Student: The target is bacterial translation initiation factor IF-3, and the binder is a nanobody. Where on the target does it sit?

Target sequence: MTKKARINESIRVPEVRLIGADGSQVGIVPTEEAISQARESGLDLVEVAPDGKPPVCKIMDYGKYMYELSKKEKRARKRQHVVHLKEIQLKPKINDHDYLIKLKRARQFLERSHKVKVTVQFRGREMAHTEVGQRLLARMKDDLQEVGVLEQGGRMEGRRLVAIFSPKT

Starting nanobody: QVQLVESGGGLVQAGGSLRLSCAASGSTSSIDMMGWYRQAPGKQRDFLAVIYDNGRTFYADSVKGRFTISRDNAKNTAYLQMNSLKVEDTAVYYCAARLSSNRDSLYWGQGTQVTVSS

Backbone model:
Amino acid sequence: MTKKARINESIRVPEVRLIGADGSQVGIVPTEEAISQARESGLDLVEVAPDGKPPVCKIMDYGKYMYELSKKEKRARKRQHVVHLKEIQLKPKINDHDYLIKLKRARQFLERSHKVKVTVQFRGREMAHTEVGQRLLARMKDDLQEVGVLEQGGRMEGRRLVAIFSPKT
Amino acid sequence: QVQLVESGGGLVQAGGSLRLSCAASGSTSSIDMMGWYRQAPGKQRDFLAVIYDNGRTFYADSVKGRFTISRDNAKNTAYLQMNSLKVEDTAVYYCAARLSSNRDSLYWGQGTQVTVSS
């Protein structure tokens, strides 16, 4: 929850720097007058910058203000909740040409601020040499170091060695 | 670059009247608001009245009907007529002014003592 601003009679200082409902810079006025002006307009006096000397207050519809803050907070949570995780799959014996193609794609995803899930898929007989996949992930970590960081190191999930890279920002 | 000098304070009996003056000097051509505040010992400064260059006034509820603010723009002087004075009106009275060229600051006088005896 966003911290609630002081409004109207809760603003206990003797003067405020007043911003009109239309955004006009009225300047320093007595707090009592600012409250009266807001009331006459059917609006509220809202302390928008409490650390000012004197505090900065604006005449506005406080209900609308709180609604817009709540809506903004929901969008911010939703944007953070939608984390794009892009997937790239490698074979343990990937050749250098194909590796560079996959590396380029991973770099592009990280540059766009996406996380990258890198999966090394083993076949039955390849499970005897999973260290090949660990070396491949170490190579990719070094090659991506300018744009990303290894968030989760390689772990086996069935026949898959999985790692997650995060963007540096 | 404005100096404010209050005068007219003093001792008065309850029920009496007193008239304060605040003369502004210096770069006064852009004063768009003058006002009166007061502060009793140990208390926060209280707003009393304000007058704008177009003559509009606003009063604190605590003094409405007893105090009258007025202004002589030619002399750059504001006045506070205080009637029906009460012991609780005892305070140091301060003049304040705002310039239209810098509405984010107030200039303050040094204050004048008003003492109301019962």

Tutor: The site runs over target residues R12 to E15, R17, Q25 to P30, and a helix carrying E32, E33 and S36. Numbering is sequential along each chain and follows no antibody scheme. All structures and binding effects here are computed, not measured.

Student: The starting nanobody is our working design, against which a candidate is judged. What does L106K, in its CDR3 loop, do?

Tutor: Predicted affinity falls sharply. Binder L106 rests against target E15 and I28, and with lysine the nanobody cannot be placed reliably. Lysine might seem a natural partner for E15, but it probably serves the nonpolar I28 poorly, since partly burying a charge is costly.

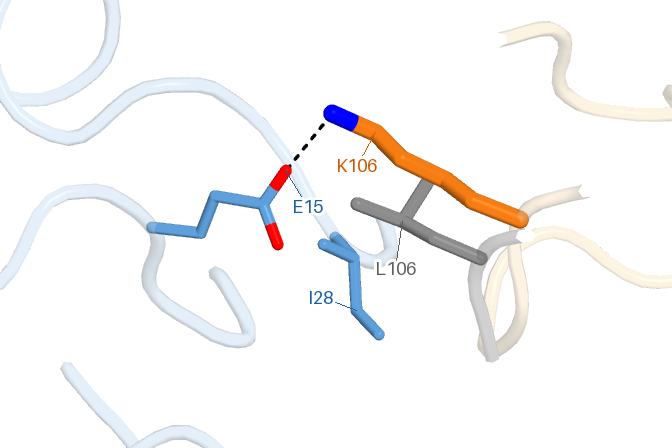
L106K beside target E15 and I28, with the old side chain gray, the new one orange and target residues blue. Only one of the repeated predictions is pictured each time, with dashes for its possible hydrogen bonds; a bond that most other predictions lack is treated as absent in the text.

Student: What about L99Q, also in CDR3?

Tutor: This candidate is expected to be a much weaker binder. Binder L99 has no consistent contact with the target, yet the glutamine version has no dependable binding position. The contacts don't explain this; perhaps the leucine supports the shape of its loop.

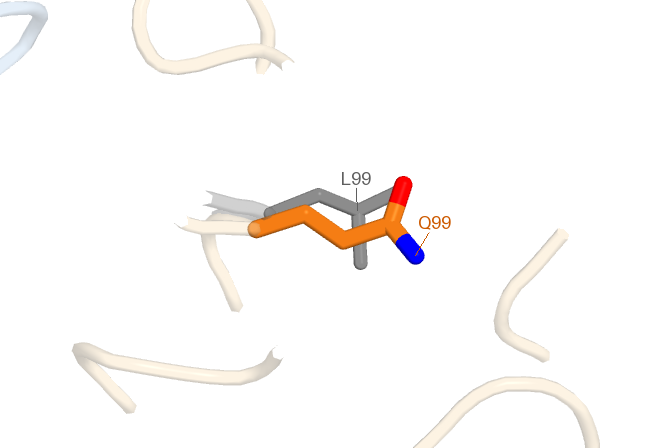
L99Q, with no target residue near enough to draw.

Student: And M33L, in CDR1?

Tutor: Predicted affinity falls a long way. Binder M33 only grazes target I28, and with leucine the arrangement of the complex becomes uncertain. Both side chains are nonpolar, so branched leucine may fit badly in a space that suits flexible methionine.

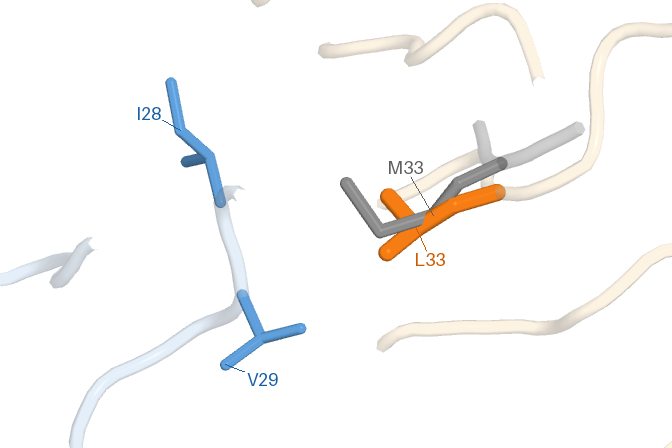
M33L with target I28 and V29.

Student: How does L106V fare?

Tutor: It is expected to be a weaker binder. Leucine reaches target E15 and I28, while valine gives no trustworthy placement from which to read contacts. Valine is still nonpolar but is shorter and branches nearer the backbone, which suggests that reach and shape matter here too.

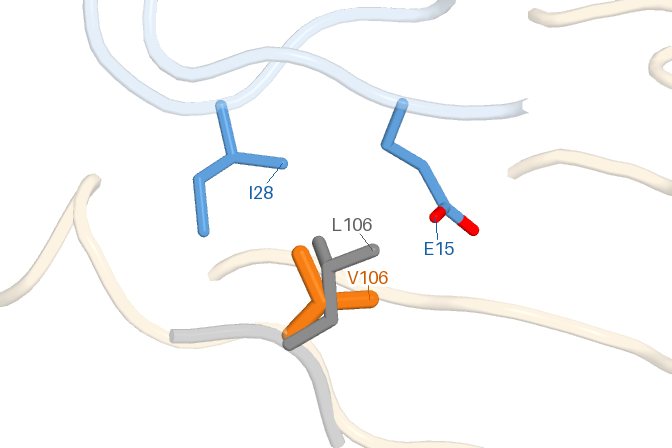
L106V with target E15 and I28.

Student: What happens with Y52E, in CDR2?

Tutor: Predicted affinity falls steeply. Binder Y52 lies against target E33 and hydrogen-bonds to it, and the glutamate candidate has no convincing docked position. The mutation removes a ring and a hydrogen-bond donor, and would probably set one negative charge against another.

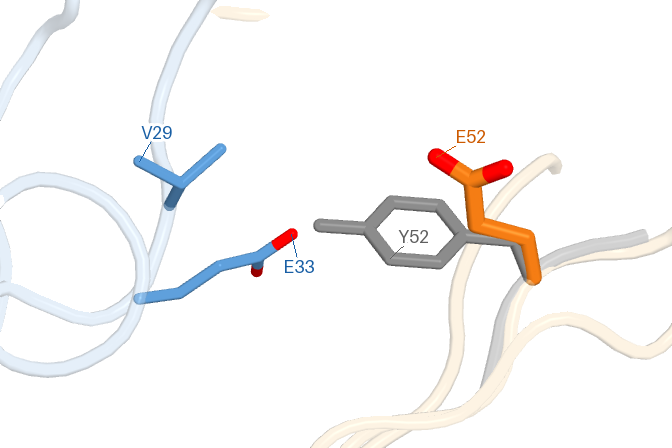
Y52E laid onto the earlier design's pose, with target V29 and E33.

Student: And its neighbour, D53E?

Tutor: That is expected to be a far weaker binder. Binder D53 makes no lasting contact with the target, and where the glutamate version sits is unclear. The charge is the same and the side chain just one carbon longer. An effect on the shape of CDR2 is possible, but the contacts offer no explanation.

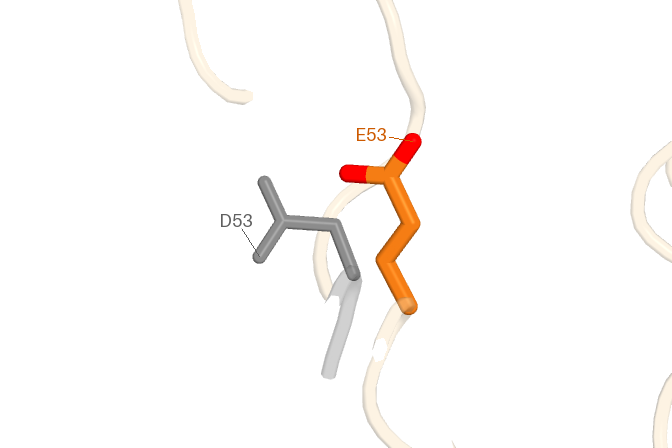
D53E, with no target residue close enough to show.

Student: What does S105L do in CDR3?

Tutor: Predicted affinity rises, and S105L joins the working design. Serine only brushes target I28, and leucine does the same, so no new contact accounts for the gain. A nonpolar side chain may be more comfortable near I28, or it may steady the loop.

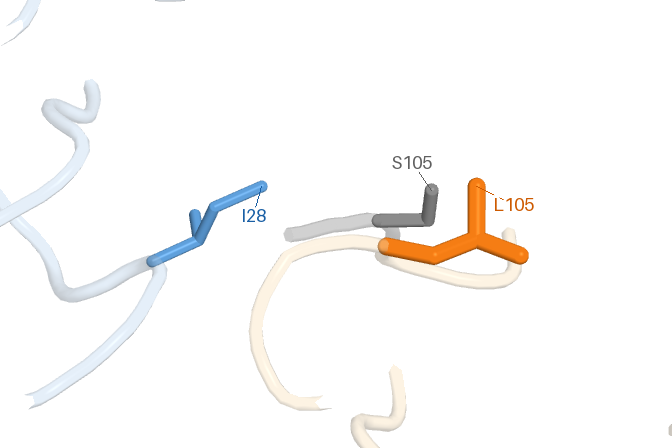
S105L with target I28.

Student: With S105L in place, what about R98E in CDR3?

Tutor: Predicted affinity falls heavily. Binder R98 hydrogen-bonds to the backbone of target V26 and I28, and with glutamate no reliable complex emerges. Arginine can donate hydrogen bonds to backbone carbonyl oxygens, whereas a negatively charged glutamate side chain cannot, which is the likely cause.

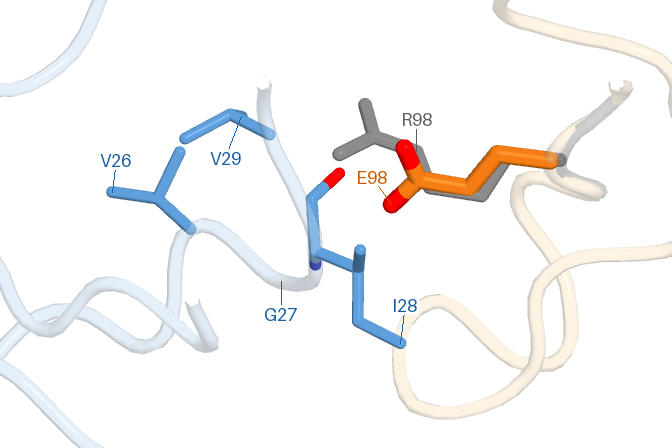
R98E laid onto the earlier design's pose, with target V26, G27, I28 and V29.

Student: How about L106G?

Tutor: The candidate is expected to be a much weaker binder. In the working design, L106 leans on target I28. Glycine has no side chain to offer, and the nanobody's position becomes doubtful. Taken with lysine and valine, this suggests that the spot needs both the size and the nonpolar character of leucine.

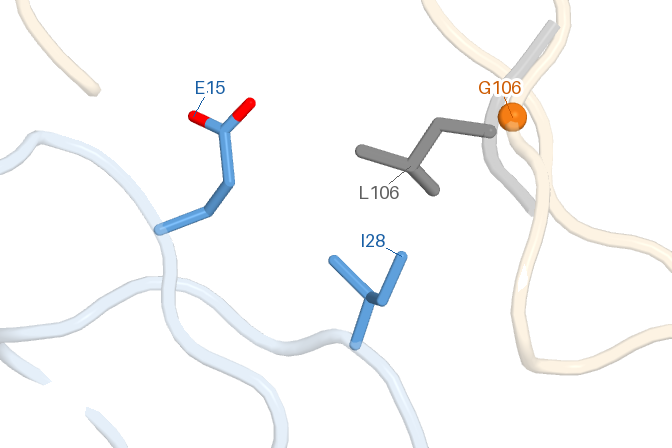
L106G with target E15 and I28.

Student: What does M33L do now that the working design carries S105L?

Tutor: Predicted affinity falls. Methionine lightly touches target I28, but the leucine candidate docks differently, with binder L33 against target Y62. That contact belongs to another arrangement, so it cannot be counted as an addition to the existing interface. The predictions prefer methionine in both backgrounds.

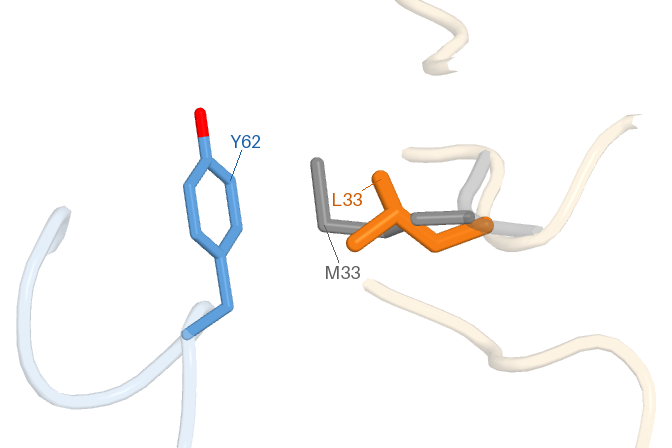
M33L with target Y62, the old binder laid onto the new pose.

Student: And F58P, in CDR2?

Tutor: It is expected to be a weaker binder. The ring of binder F58 spreads across E32, E33 and S36 on the target helix, whereas proline meets only E33. The smaller footprint is a plausible reason, and proline may also strain the binder's backbone.

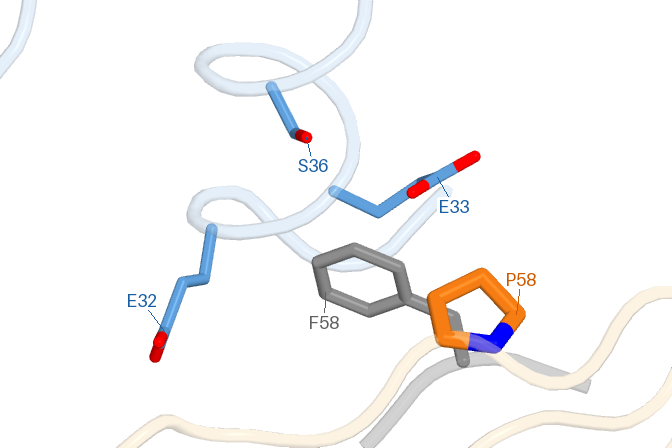
F58P with target E32, E33 and S36.

Student: What comes of Y52W?

Tutor: Predicted affinity is essentially unchanged, so the working design keeps tyrosine. Tryptophan also rests on target E33 and hydrogen-bonds to it, and it reaches target V29 with no evident benefit. Set beside Y52E, this suggests that the position wants an aromatic ring able to donate a hydrogen bond.

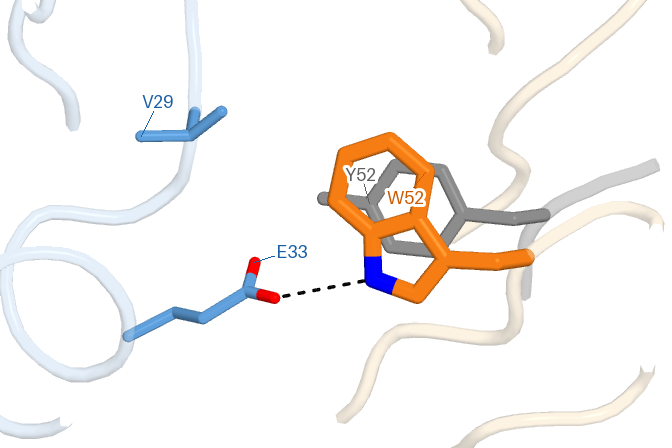
Y52W with target V29 and E33.

Student: What about D104I, in CDR3?

Tutor: This candidate is expected to be a stronger binder, and the working design becomes D104I+S105L. Binder D104 lies against target R17 and forms a salt bridge with it. Isoleucine gives up the bridge but stays in contact. An exposed salt bridge often earns little, because both charges must shed water to form it, and isoleucine may suit the hydrocarbon part of the arginine better.

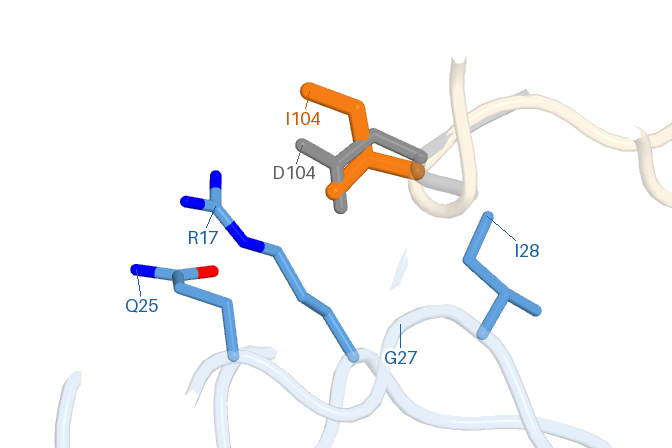
D104I with target R17, Q25, G27 and I28.

Student: And next door, R103Y?

Tutor: Predicted affinity falls. In the working design, R103 hydrogen-bonds to the backbone of target Q25 and V26, while its own backbone pairs with that of target I28. Tyrosine keeps the backbone pairing but loses the bonds to Q25 and V26, which probably accounts for the drop.

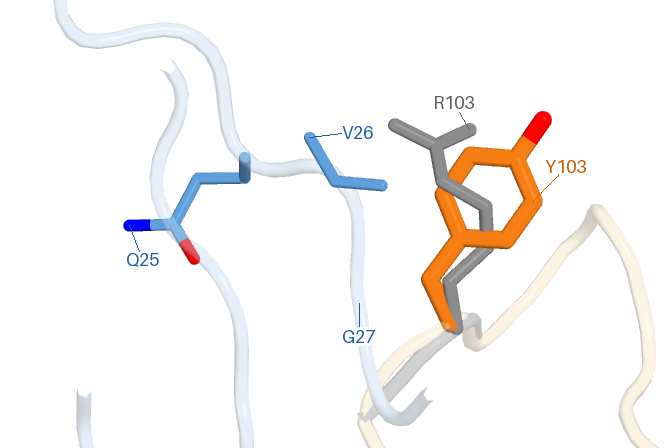
R103Y with target Q25, V26 and G27.

Student: How does R56K, in CDR2, fare?

Tutor: Predicted affinity holds about level, and the working design keeps arginine. Binder R56 forms a salt bridge with target E33, while lysine has no persistent contact. That bridge seems to contribute little, although both residues are positive, so the value of the charge itself remains untested.

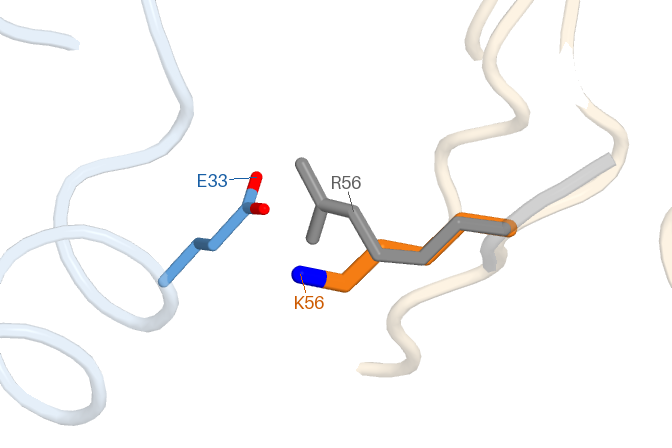
R56K with target E33.

Student: Which design comes out best overall?

Tutor: It is D104I+S105L, which is expected to be a much stronger binder than the starting nanobody. Confidence in its modelled interface is moderate.

Its sequence: QVQLVESGGGLVQAGGSLRLSCAASGSTSSIDMMGWYRQAPGKQRDFLAVIYDNGRTFYADSVKGRFTISRDNAKNTAYLQMNSLKVEDTAVYYCAARLSSNRILLYWGQGTQVTVSS

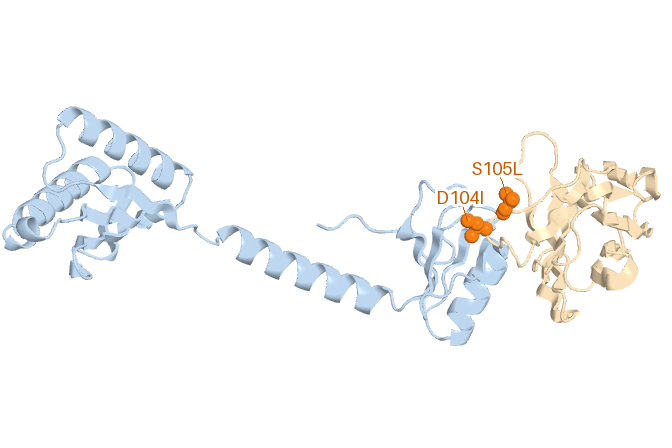
The whole final complex, with the target pale blue, the binder pale orange and the D104I+S105L side chains as orange spheres.

Student: So what does this target want from a binder?

Tutor: Along target Q25 to I28, the predictions favor hydrogen bonds to the backbone, supplied by binder R98 and R103. Beside these they favor a nonpolar stretch of CDR3: I104 against target R17, L105 near target I28, and L106 on target E15 and I28.

At the target helix they favor aromatic side chains, with tyrosine or tryptophan at binder position 52 bonding to target E33, and binder F58 covering target E32, E33 and S36. Binder position 56 accepts arginine or lysine. Binder Q44, F47, V50 and D61 also meet the target in the model, but no mutation tests them.

The predictions argue against glutamate at binder positions 52 and 98, tyrosine at 103, proline at 58, and shrinking or charging L106. They also favor keeping binder M33, D53 and L99, where even modest mutations lower predicted affinity despite little or no contact with the target.